Designing a minibinder against a universal stress protein

The binder covers a largely nonpolar stretch of strand, with neighboring helices and loops, on a universal stress protein family protein from Hyphomicrobiales. All structures and binding effects described here are predictions, and none is measured.

Target sequence: MSDMTAKETEMAKDTDAAPIKRRKFLVVVDETSECEVAIHFAARRARHTKGGLVLLAALEPGGFEHWLGVENLMKEEAREEAERILHRHAARVNEVSGLMPELEIREGTKSDIVKAMIKEDPAISILVLAAGTGKEGPGPLVQMAAAGVGAGFSIPVTVVPGSLSEDEIHDLA

Starting binder: SDPFEGRTYKVTDDDGEEVEAEAIESRLLWYDEDTDRYIYVVLFRNGDDTFLRLVGTKDPDDPEIFEVTFFVDR

Predicted starting complex, target first:
Amino acid sequence: MSDMTAKETEMAKDTDAAPIKRRKFLVVVDETSECEVAIHFAARRARHTKGGLVLLAALEPGGFEHWLGVENLMKEEAREEAERILHRHAARVNEVSGLMPELEIREGTKSDIVKAMIKEDPAISILVLAAGTGKEGPGPLVQMAAAGVGAGFSIPVTVVPGSLSEDEIHDLA
Amino acid sequence: SDPFEGRTYKVTDDDGEEVEAEAIESRLLWYDEDTDRYIYVVLFRNGDDTFLRLVGTKDPDDPEIFEVTFFVDR
């Protein structure tokens, strides 16, 4: 009779121990055209899971030992550019998802920064990357993630083909 | 001839839980010479939940998978 309508979800058995941390998707924002795909995908996943979103810009040093004085000037310009880029993406994320992403600018290599952030913030639980699909390959961070060592490690990586359309993102995220 | 489609694998969901999920489709991204693995993006489904993961396999004809995670070294 009415039991057919009631394949209702069994009540959660013990919700009093609810986690006090929100699950956060981490996206590394870079100069690639496909990073917007990763941001869009992650924002939708974060919204659907009621999680958070972290946008990271890494200020990587290049040959800077030969550029001590010039290095300081280049860091200021690089930081200002990273801020503009992050704020642009944050505004877009807010428009399409209602989320207020956390914005992080860190100095160092992308991999070292991501490792440090995962240790610092256990709520960071998914790394989202966009993979390039052209002849130059998927990008160095995706390649580095794929070369990782075995079990006992820390968070899954969601890799989104950089060629996904908005409709595909809408369907998959 | 998707090497993963229809097979079930133990993978990590977005909550960090290991689940048994069905591979729905995949896309080969590249062959990684350093690890001797073919690297794919695979769409997994567990019930109503779907998620994309980067996996590798040494043999696409008999795919044992290596789920990619981002490591913090011990």
């Amino acid at each position: 009779m009415s039991d057919m309508t009631a394949k209702e979800t069994e009540m959660a058995k013990d919700t009093d121990a609810a986690p006090i941390k929100r699950r956060k998707f981490l996206v590394v924002v870079d100069e690639t055209s496909e990073c917007e795909v990763a941001i869009h995908f992650a924002a939708r996943r974060a919204r659907h899971t009621k999680g958070g979103l972290v946008l990271l810009a890494a200020l990587e040093p290049g040959g800077f030992e030969h550029w001590l004085g010039v290095e300081n000037l280049m860091k200021e310009e690089a930081r200002e550019e990273a801020e503009r880029i992050l704020h642009r993406h944050a505004a877009r994320v807010n428009e399409v998802s209602g989320l207020m992403p956390e914005l992080e600018i860190r100095e160092g290599t992308k991999s070292d920064i991501v490792k440090a952030m995962i240790k610092e913030d256990p709520a960071i639980s998914i790394l989202v990357l966009a993979a390039g699909t052209g002849k130059e390959g998927p990008g160095p961070l995706v390649q580095m993630a794929a070369a990782g060592v075995g079990a006992g490690f820390s968070i899954p990586v969601t890799v989104v083909p950089g060629s996904l359309s908005e409709d595909e993102i809408h369907d998959l995220a | 001839s998707d090497p993963f489609e229809g097979r079930t694998y133990k993978v990590t969901d977005d909550d960090g839980e290991e689940v048994e999920a069905e591979a729905i489709e995949s896309r080969l991204l590249w062959y990684d010479e350093d690890t001797d693995r073919y690297i794919y993006v695979v769409l997994f489904r567990n019930g109503d939940d779907t998620f994309l993961r980067l996996v590798g396999t040494k043999d696409p004809d008999d795919p044992e998978i290596f789920e990619v995670t981002f490591f913090v070294d011990r």

Every change is made in the 74-residue binder, and each mutant is built on and compared with the running best.

1. Q: What does Ile65Pro/Phe70His/Phe71Ile/Val72Ser do? A: It is computed to be unfavorable. In the starting design, last-strand Phe70 and Val72 lie against the target's helix from Val114 to Lys119, Phe71 covers target Gly148 to Gly150, and loop residue Ile65 has no lasting contact. The mutant cannot be placed reliably. Polar replacements may suit the helix poorly, but no change is isolated.

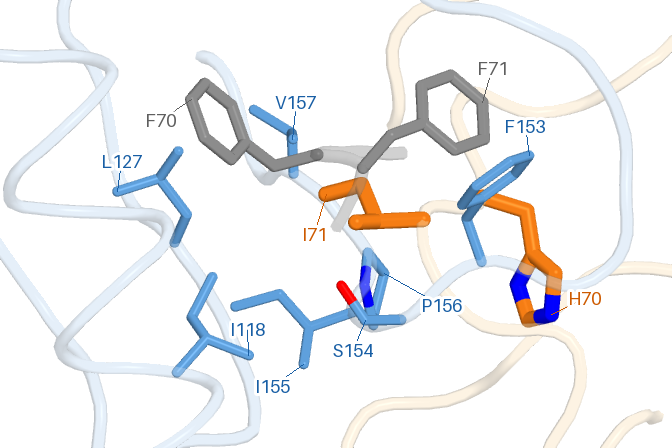
Phe71Ile and Phe70His near target Ile118, Leu127 and Ile155, with old side chains gray, new ones orange and target residues blue. Each close-up shows one of several predicted models, with close polar atoms joined by dashes; the text goes by what most predictions agree on, which may be fewer bonds.

2. Q: How does Arg27Phe fare? A: Predicted affinity increases greatly. On the second strand, arginine touches target Pro161 and hydrogen-bonds to Ser163. Phenylalanine keeps Pro161 and reaches Leu164 as the binder shifts, so this patch probably prefers a nonpolar ring to a charge. This becomes the running best.

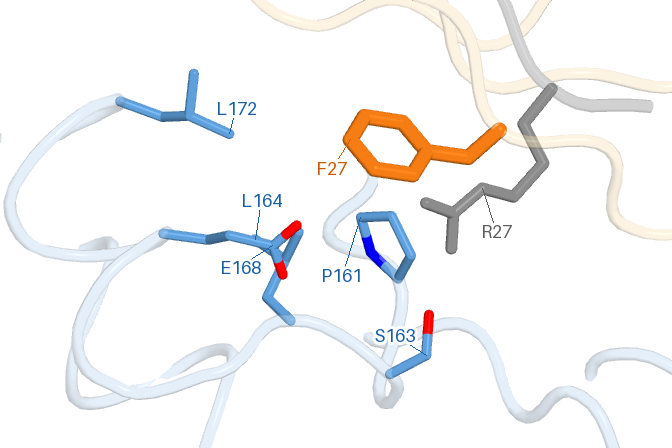
Arg27Phe beside target Pro161, Ser163 and Leu164.

3. Q: What follows from Leu54Phe/Gly56Ala/Val68Asn? A: The set is predicted to be strongly deleterious. Fourth-strand Leu54 ordinarily meets target Val142, Ala146 and Val159, loop residue Val68 meets Ala146, and Gly56 has no regular partner. No dependable binding position emerges for the mutant, so new contacts cannot explain the loss.

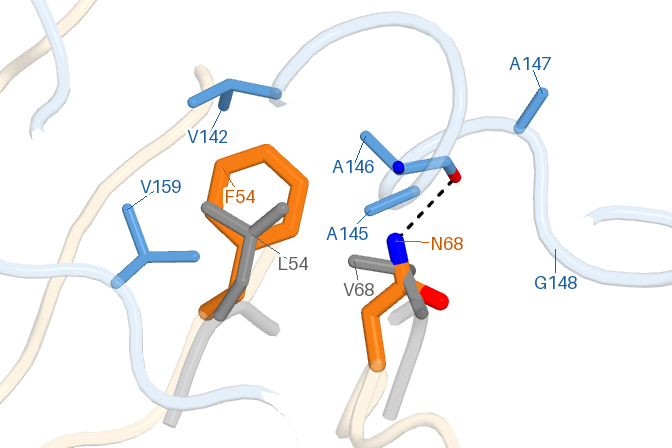
Leu54Phe and Val68Asn near target Val142, Ala146 and Val159.

4. Q: And Asp13Asn/Asp15Tyr/Val41Thr? A: These changes are predicted to stabilize the complex. Loop position 15 trades a salt bridge to target Arg23 for a backbone hydrogen bond, and its ring meets target Thr49. Third-strand Thr41 keeps valine's contacts with target Val159 and Pro161 and adds a hydrogen bond to the Val159 backbone, plausibly because threonine offers a similar shape plus a hydroxyl. Position 13 stays marginal. The pose moves and credit cannot be divided; all three changes are carried forward.

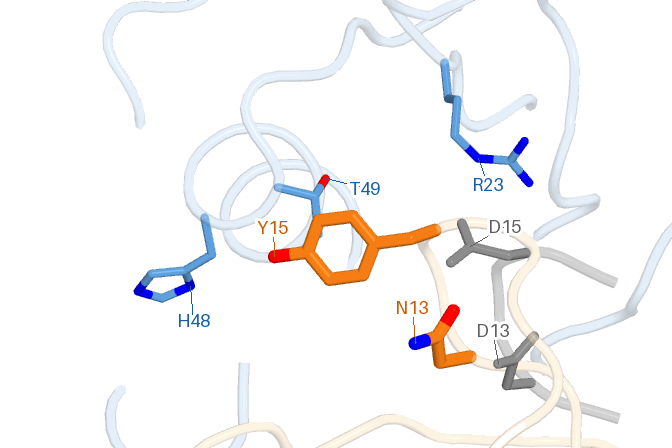
Asp15Tyr and Asp13Asn with target Arg23, His48 and Thr49.

5. Q: What does Val68Asn do alone? A: Predicted affinity decreases sharply. Valine rests against target Ala145 and Ala146, whereas asparagine meets Pro156 and hydrogen-bonds to the Phe153 backbone. The binder shifts, and its Phe70 loses target Val114. The new bond apparently cannot repay the lost nonpolar contact.

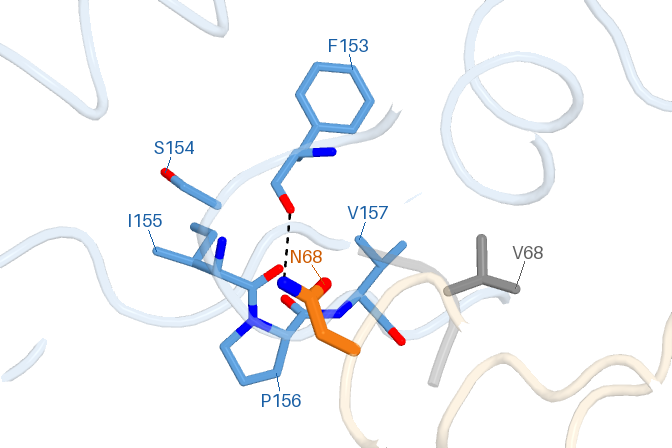
Val68Asn beside the target's Phe153 to Val157 stretch.

6. Q: What is the effect of Phe71Ile by itself? A: It is predicted to be neutral. The ring lies over target Gly148, Gly150 and Ser154, while isoleucine only grazes Lys115, Phe153 and Ser154. The ring's contacts therefore seem dispensable. The running best keeps Phe71.

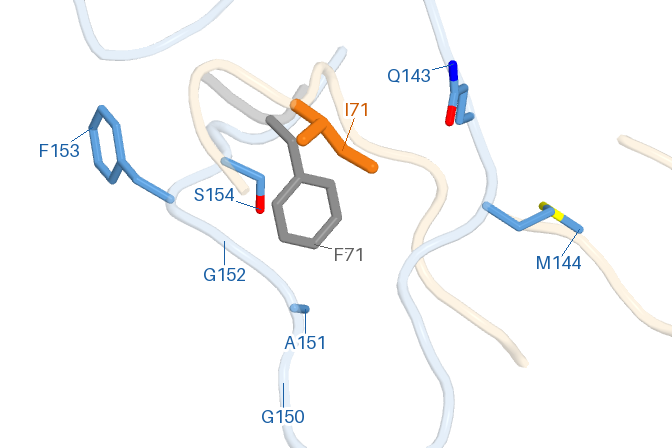
Phe71Ile near target Gly150, Phe153 and Ser154.

7. Q: How does Tyr15Trp/Trp30Gly/Thr69Pro/Phe71Val compare? A: The combination is predicted to be beneficial. Trp15 keeps tyrosine's contacts and extends to target His48, while Gly30 gives up tryptophan's hold on target Pro138 and Gln143. Loop position 69 exchanges a hydrogen bond with target Ser154 for a backbone bond to Ala146, which Val71 also touches. The wider ring or a stiffer loop may help, though neither is tested alone. All four changes enter the running best.

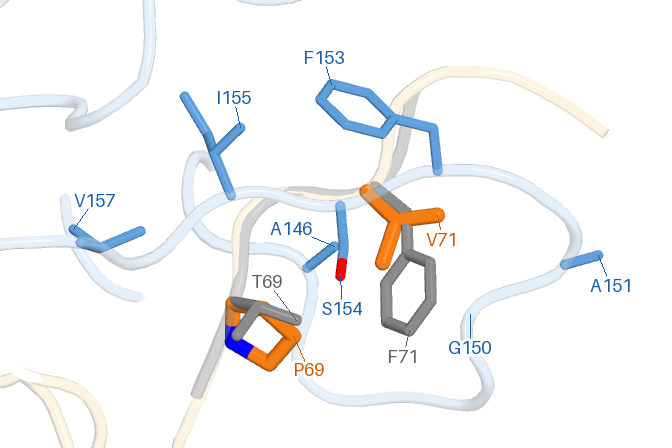
Phe71Val and Thr69Pro near target Ala146, Ser154 and Ile155.

8. Q: What happens with Val72Phe? A: It is computed to be highly unfavorable. Valine sits among target Ile118, Lys119 and Phe153, pairing backbones with Phe153. Phenylalanine reaches Lys115 and Ile118 but loses that pairing, which suggests that a compact, branched residue holds the strand in place better.

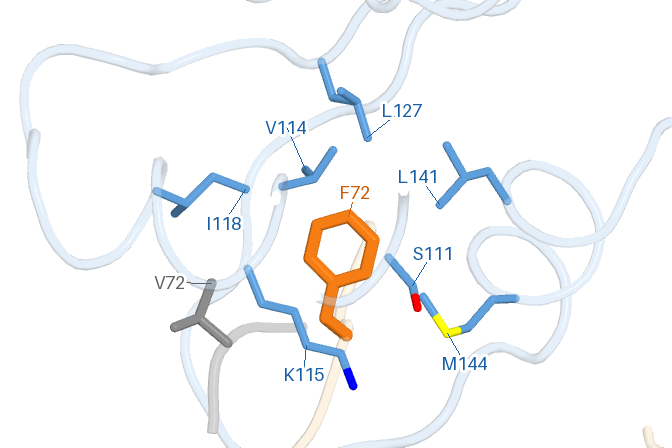
Val72Phe by target Val114, Lys115 and Ile118.

9. Q: What comes of Phe27Met/Ile39Trp/Leu54Tyr/Asp73Ser? A: Together they are predicted to destabilize the complex severely. Met27 loses target Leu164, third-strand position 39 moves from target Val142 to Val149, and Ser73 drops aspartate's faint contacts. Tyr54 gains partners, including a hydrogen bond to the target's Ala146 backbone. Yet the binder shifts and its Phe70 leaves the helix, perhaps because of the added bulk.

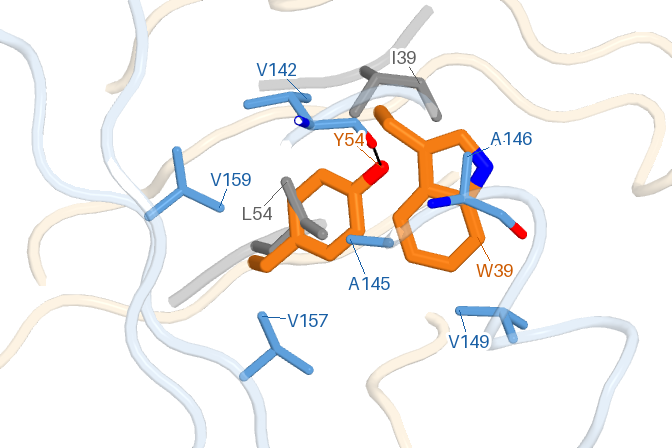
Leu54Tyr and Ile39Trp among target Val142, Ala146, Val149 and Val159.

10. Q: How does Val72Arg turn out? A: It is predicted to be harmful. Arginine loses valine's contacts and backbone pairing and merely brushes target Gly150, while binder Phe70 loses target Val114, Lys115 and Ile118. A long, positive side chain probably fits poorly beside target Ile118 and Lys119.

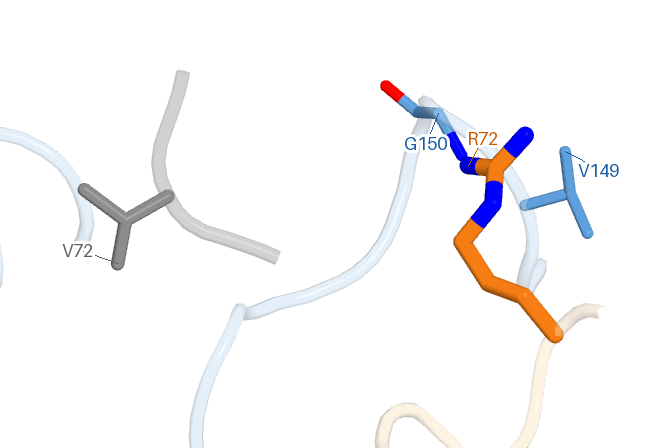
Val72Arg near target Val149 and Gly150.

11. Q: What about Leu52Glu? A: Predicted affinity decreases steeply. Fourth-strand leucine nestles against target Phe41 and Val160, with a backbone hydrogen bond to Thr158. Glutamate keeps Phe41 and forms a salt bridge with target Arg45, but loses Val160 and the hydrogen bond as the pose shifts. Putting a charge in this nonpolar site likely costs more than the bridge returns.

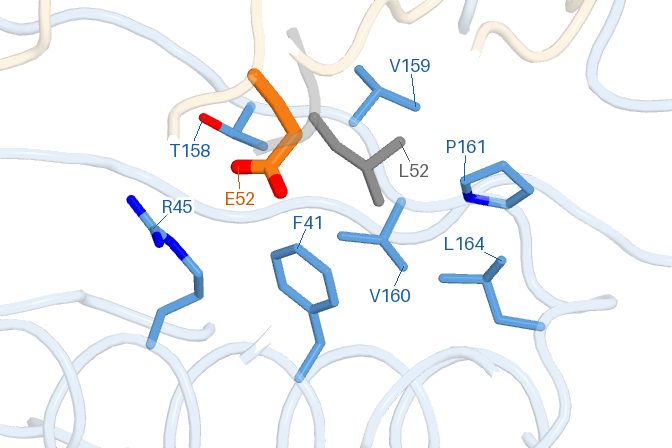
Leu52Glu with target Phe41, Arg45, Thr158 and Val160.

12. Q: What does Leu54Tyr/Phe70Tyr/Val72Ala/Asp73Asn bring? A: It is predicted to be very harmful. In the running best, Leu54 pairs backbones with target Val157, Phe70 occupies a pocket of target Val114, Ile118, Leu127 and Met144, Val72 adjoins it, and Asp73 is peripheral. The mutant's placement is uncertain. Hydroxyls may be unwelcome on these nonpolar surfaces, but the cause is unresolved.

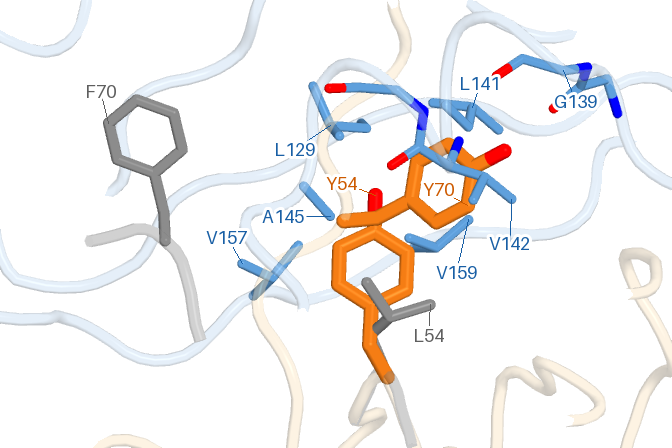
Phe70Tyr and Leu54Tyr near target Leu141, Val142, Val157 and Val159.

13. Q: How does Leu29His/Leu52Ser/Val72Ala perform? A: The computed effect is strongly unfavorable. Second-strand position 29 moves from target Val159 to Pro138. Ser52 hydrogen-bonds to the Val159 backbone but abandons target Phe41 and Val160, and Ala72 only skims target Ala151. The binder shifts, and its Phe27 and Thr41 lose target Pro161. The combined loss of nonpolar contact is a likely cause.

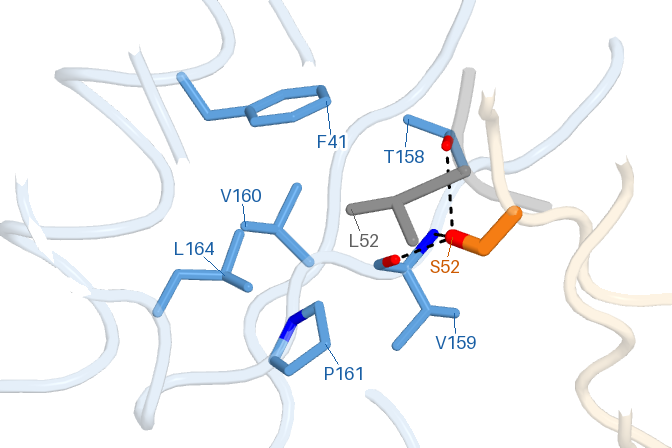
Leu52Ser near target Phe41, Val159 and Val160.

14. Q: What results from Asp14Ser/Leu28Val/Phe70Met/Arg74Lys? A: A large decrease in affinity is predicted. The changes remove loop residue Asp14, which forms a salt bridge with target Arg45, and the pocket-filling ring of Phe70. Leu28 and Arg74 have little or no target contact, so the other two changes are likelier causes, though the mutant has no trustworthy pose to confirm this.

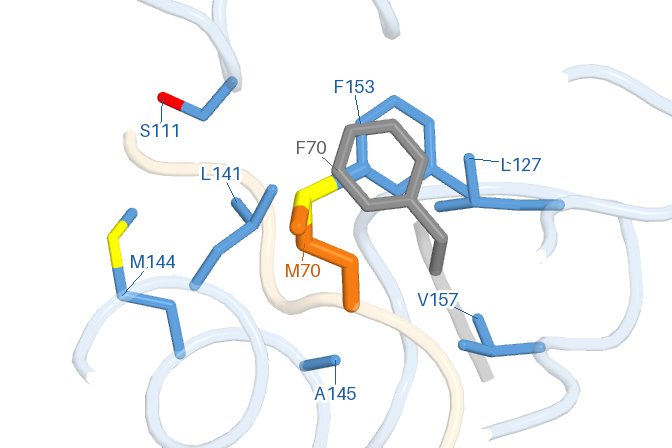
Phe70Met near target Leu127, Met144 and Phe153.

15. Q: What does Asp49Ile/Phe70Gly/Asp73Lys do? A: It is predicted to destabilize the complex greatly. Fourth-strand position 49 loses its salt bridge with target Arg45, and Lys73 finds no steady partner. Gly70 vacates the pocket and loses backbone pairing with target Ile155 as the binder shifts. Either lost anchor could contribute.

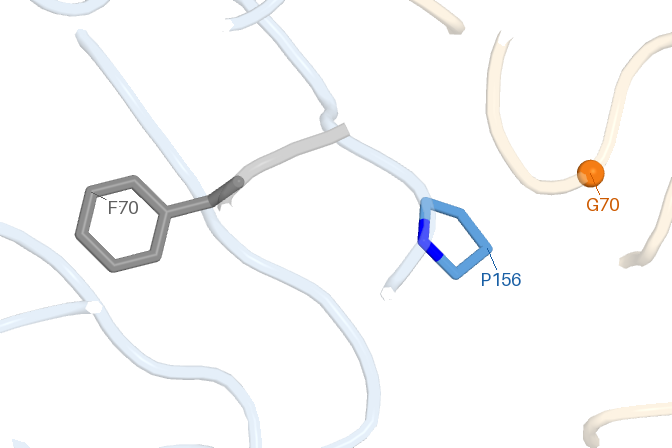
Phe70Gly beside target Pro156.

The best design overall is mutant 7, which carries Asp13Asn/Asp15Trp/Arg27Phe/Trp30Gly/Val41Thr/Thr69Pro/Phe71Val. Its predicted binding is far better than that of the starting binder, and its interface is modelled with confidence.

Final binder: SDPFEGRTYKVTNDWGEEVEAEAIESFLLGYDEDTDRYIYTVLFRNGDDTFLRLVGTKDPDDPEIFEVPFVVDR

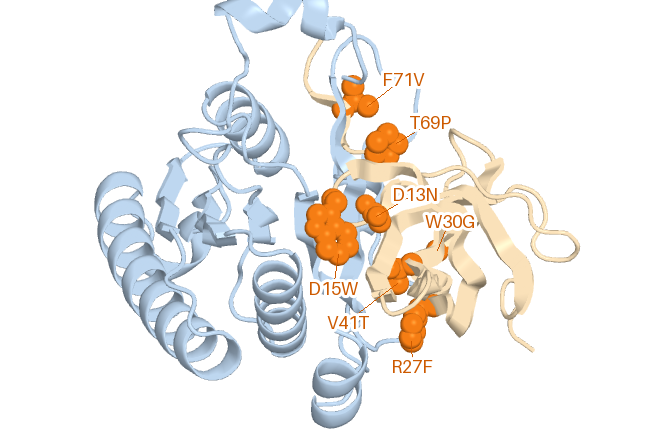
The final complex, with the target pale blue, the binder pale orange and side chains that differ from the start as orange spheres.

The predictions favor a binder that pairs backbones with the target's Phe153 to Val157 stretch and covers the nonpolar surface around it. Single changes support phenylalanine at binder position 27 against target Pro161 and Leu164, leucine at 52 against target Phe41 and Val160, and compact valines at 68 and 72. Evidence from combined changes also points to binder Phe70 in the helix-side pocket, Leu54 along target Val157 and Val159, Thr41 bonding to the target backbone, an aromatic at 15, and aspartates at 14 and 49 facing target Arg45. Binder position 71 appears to tolerate smaller nonpolar residues. The predictions disfavor bulk or positive charge at 72, and polar replacements at 52 or 68, even when these add a hydrogen bond or salt bridge.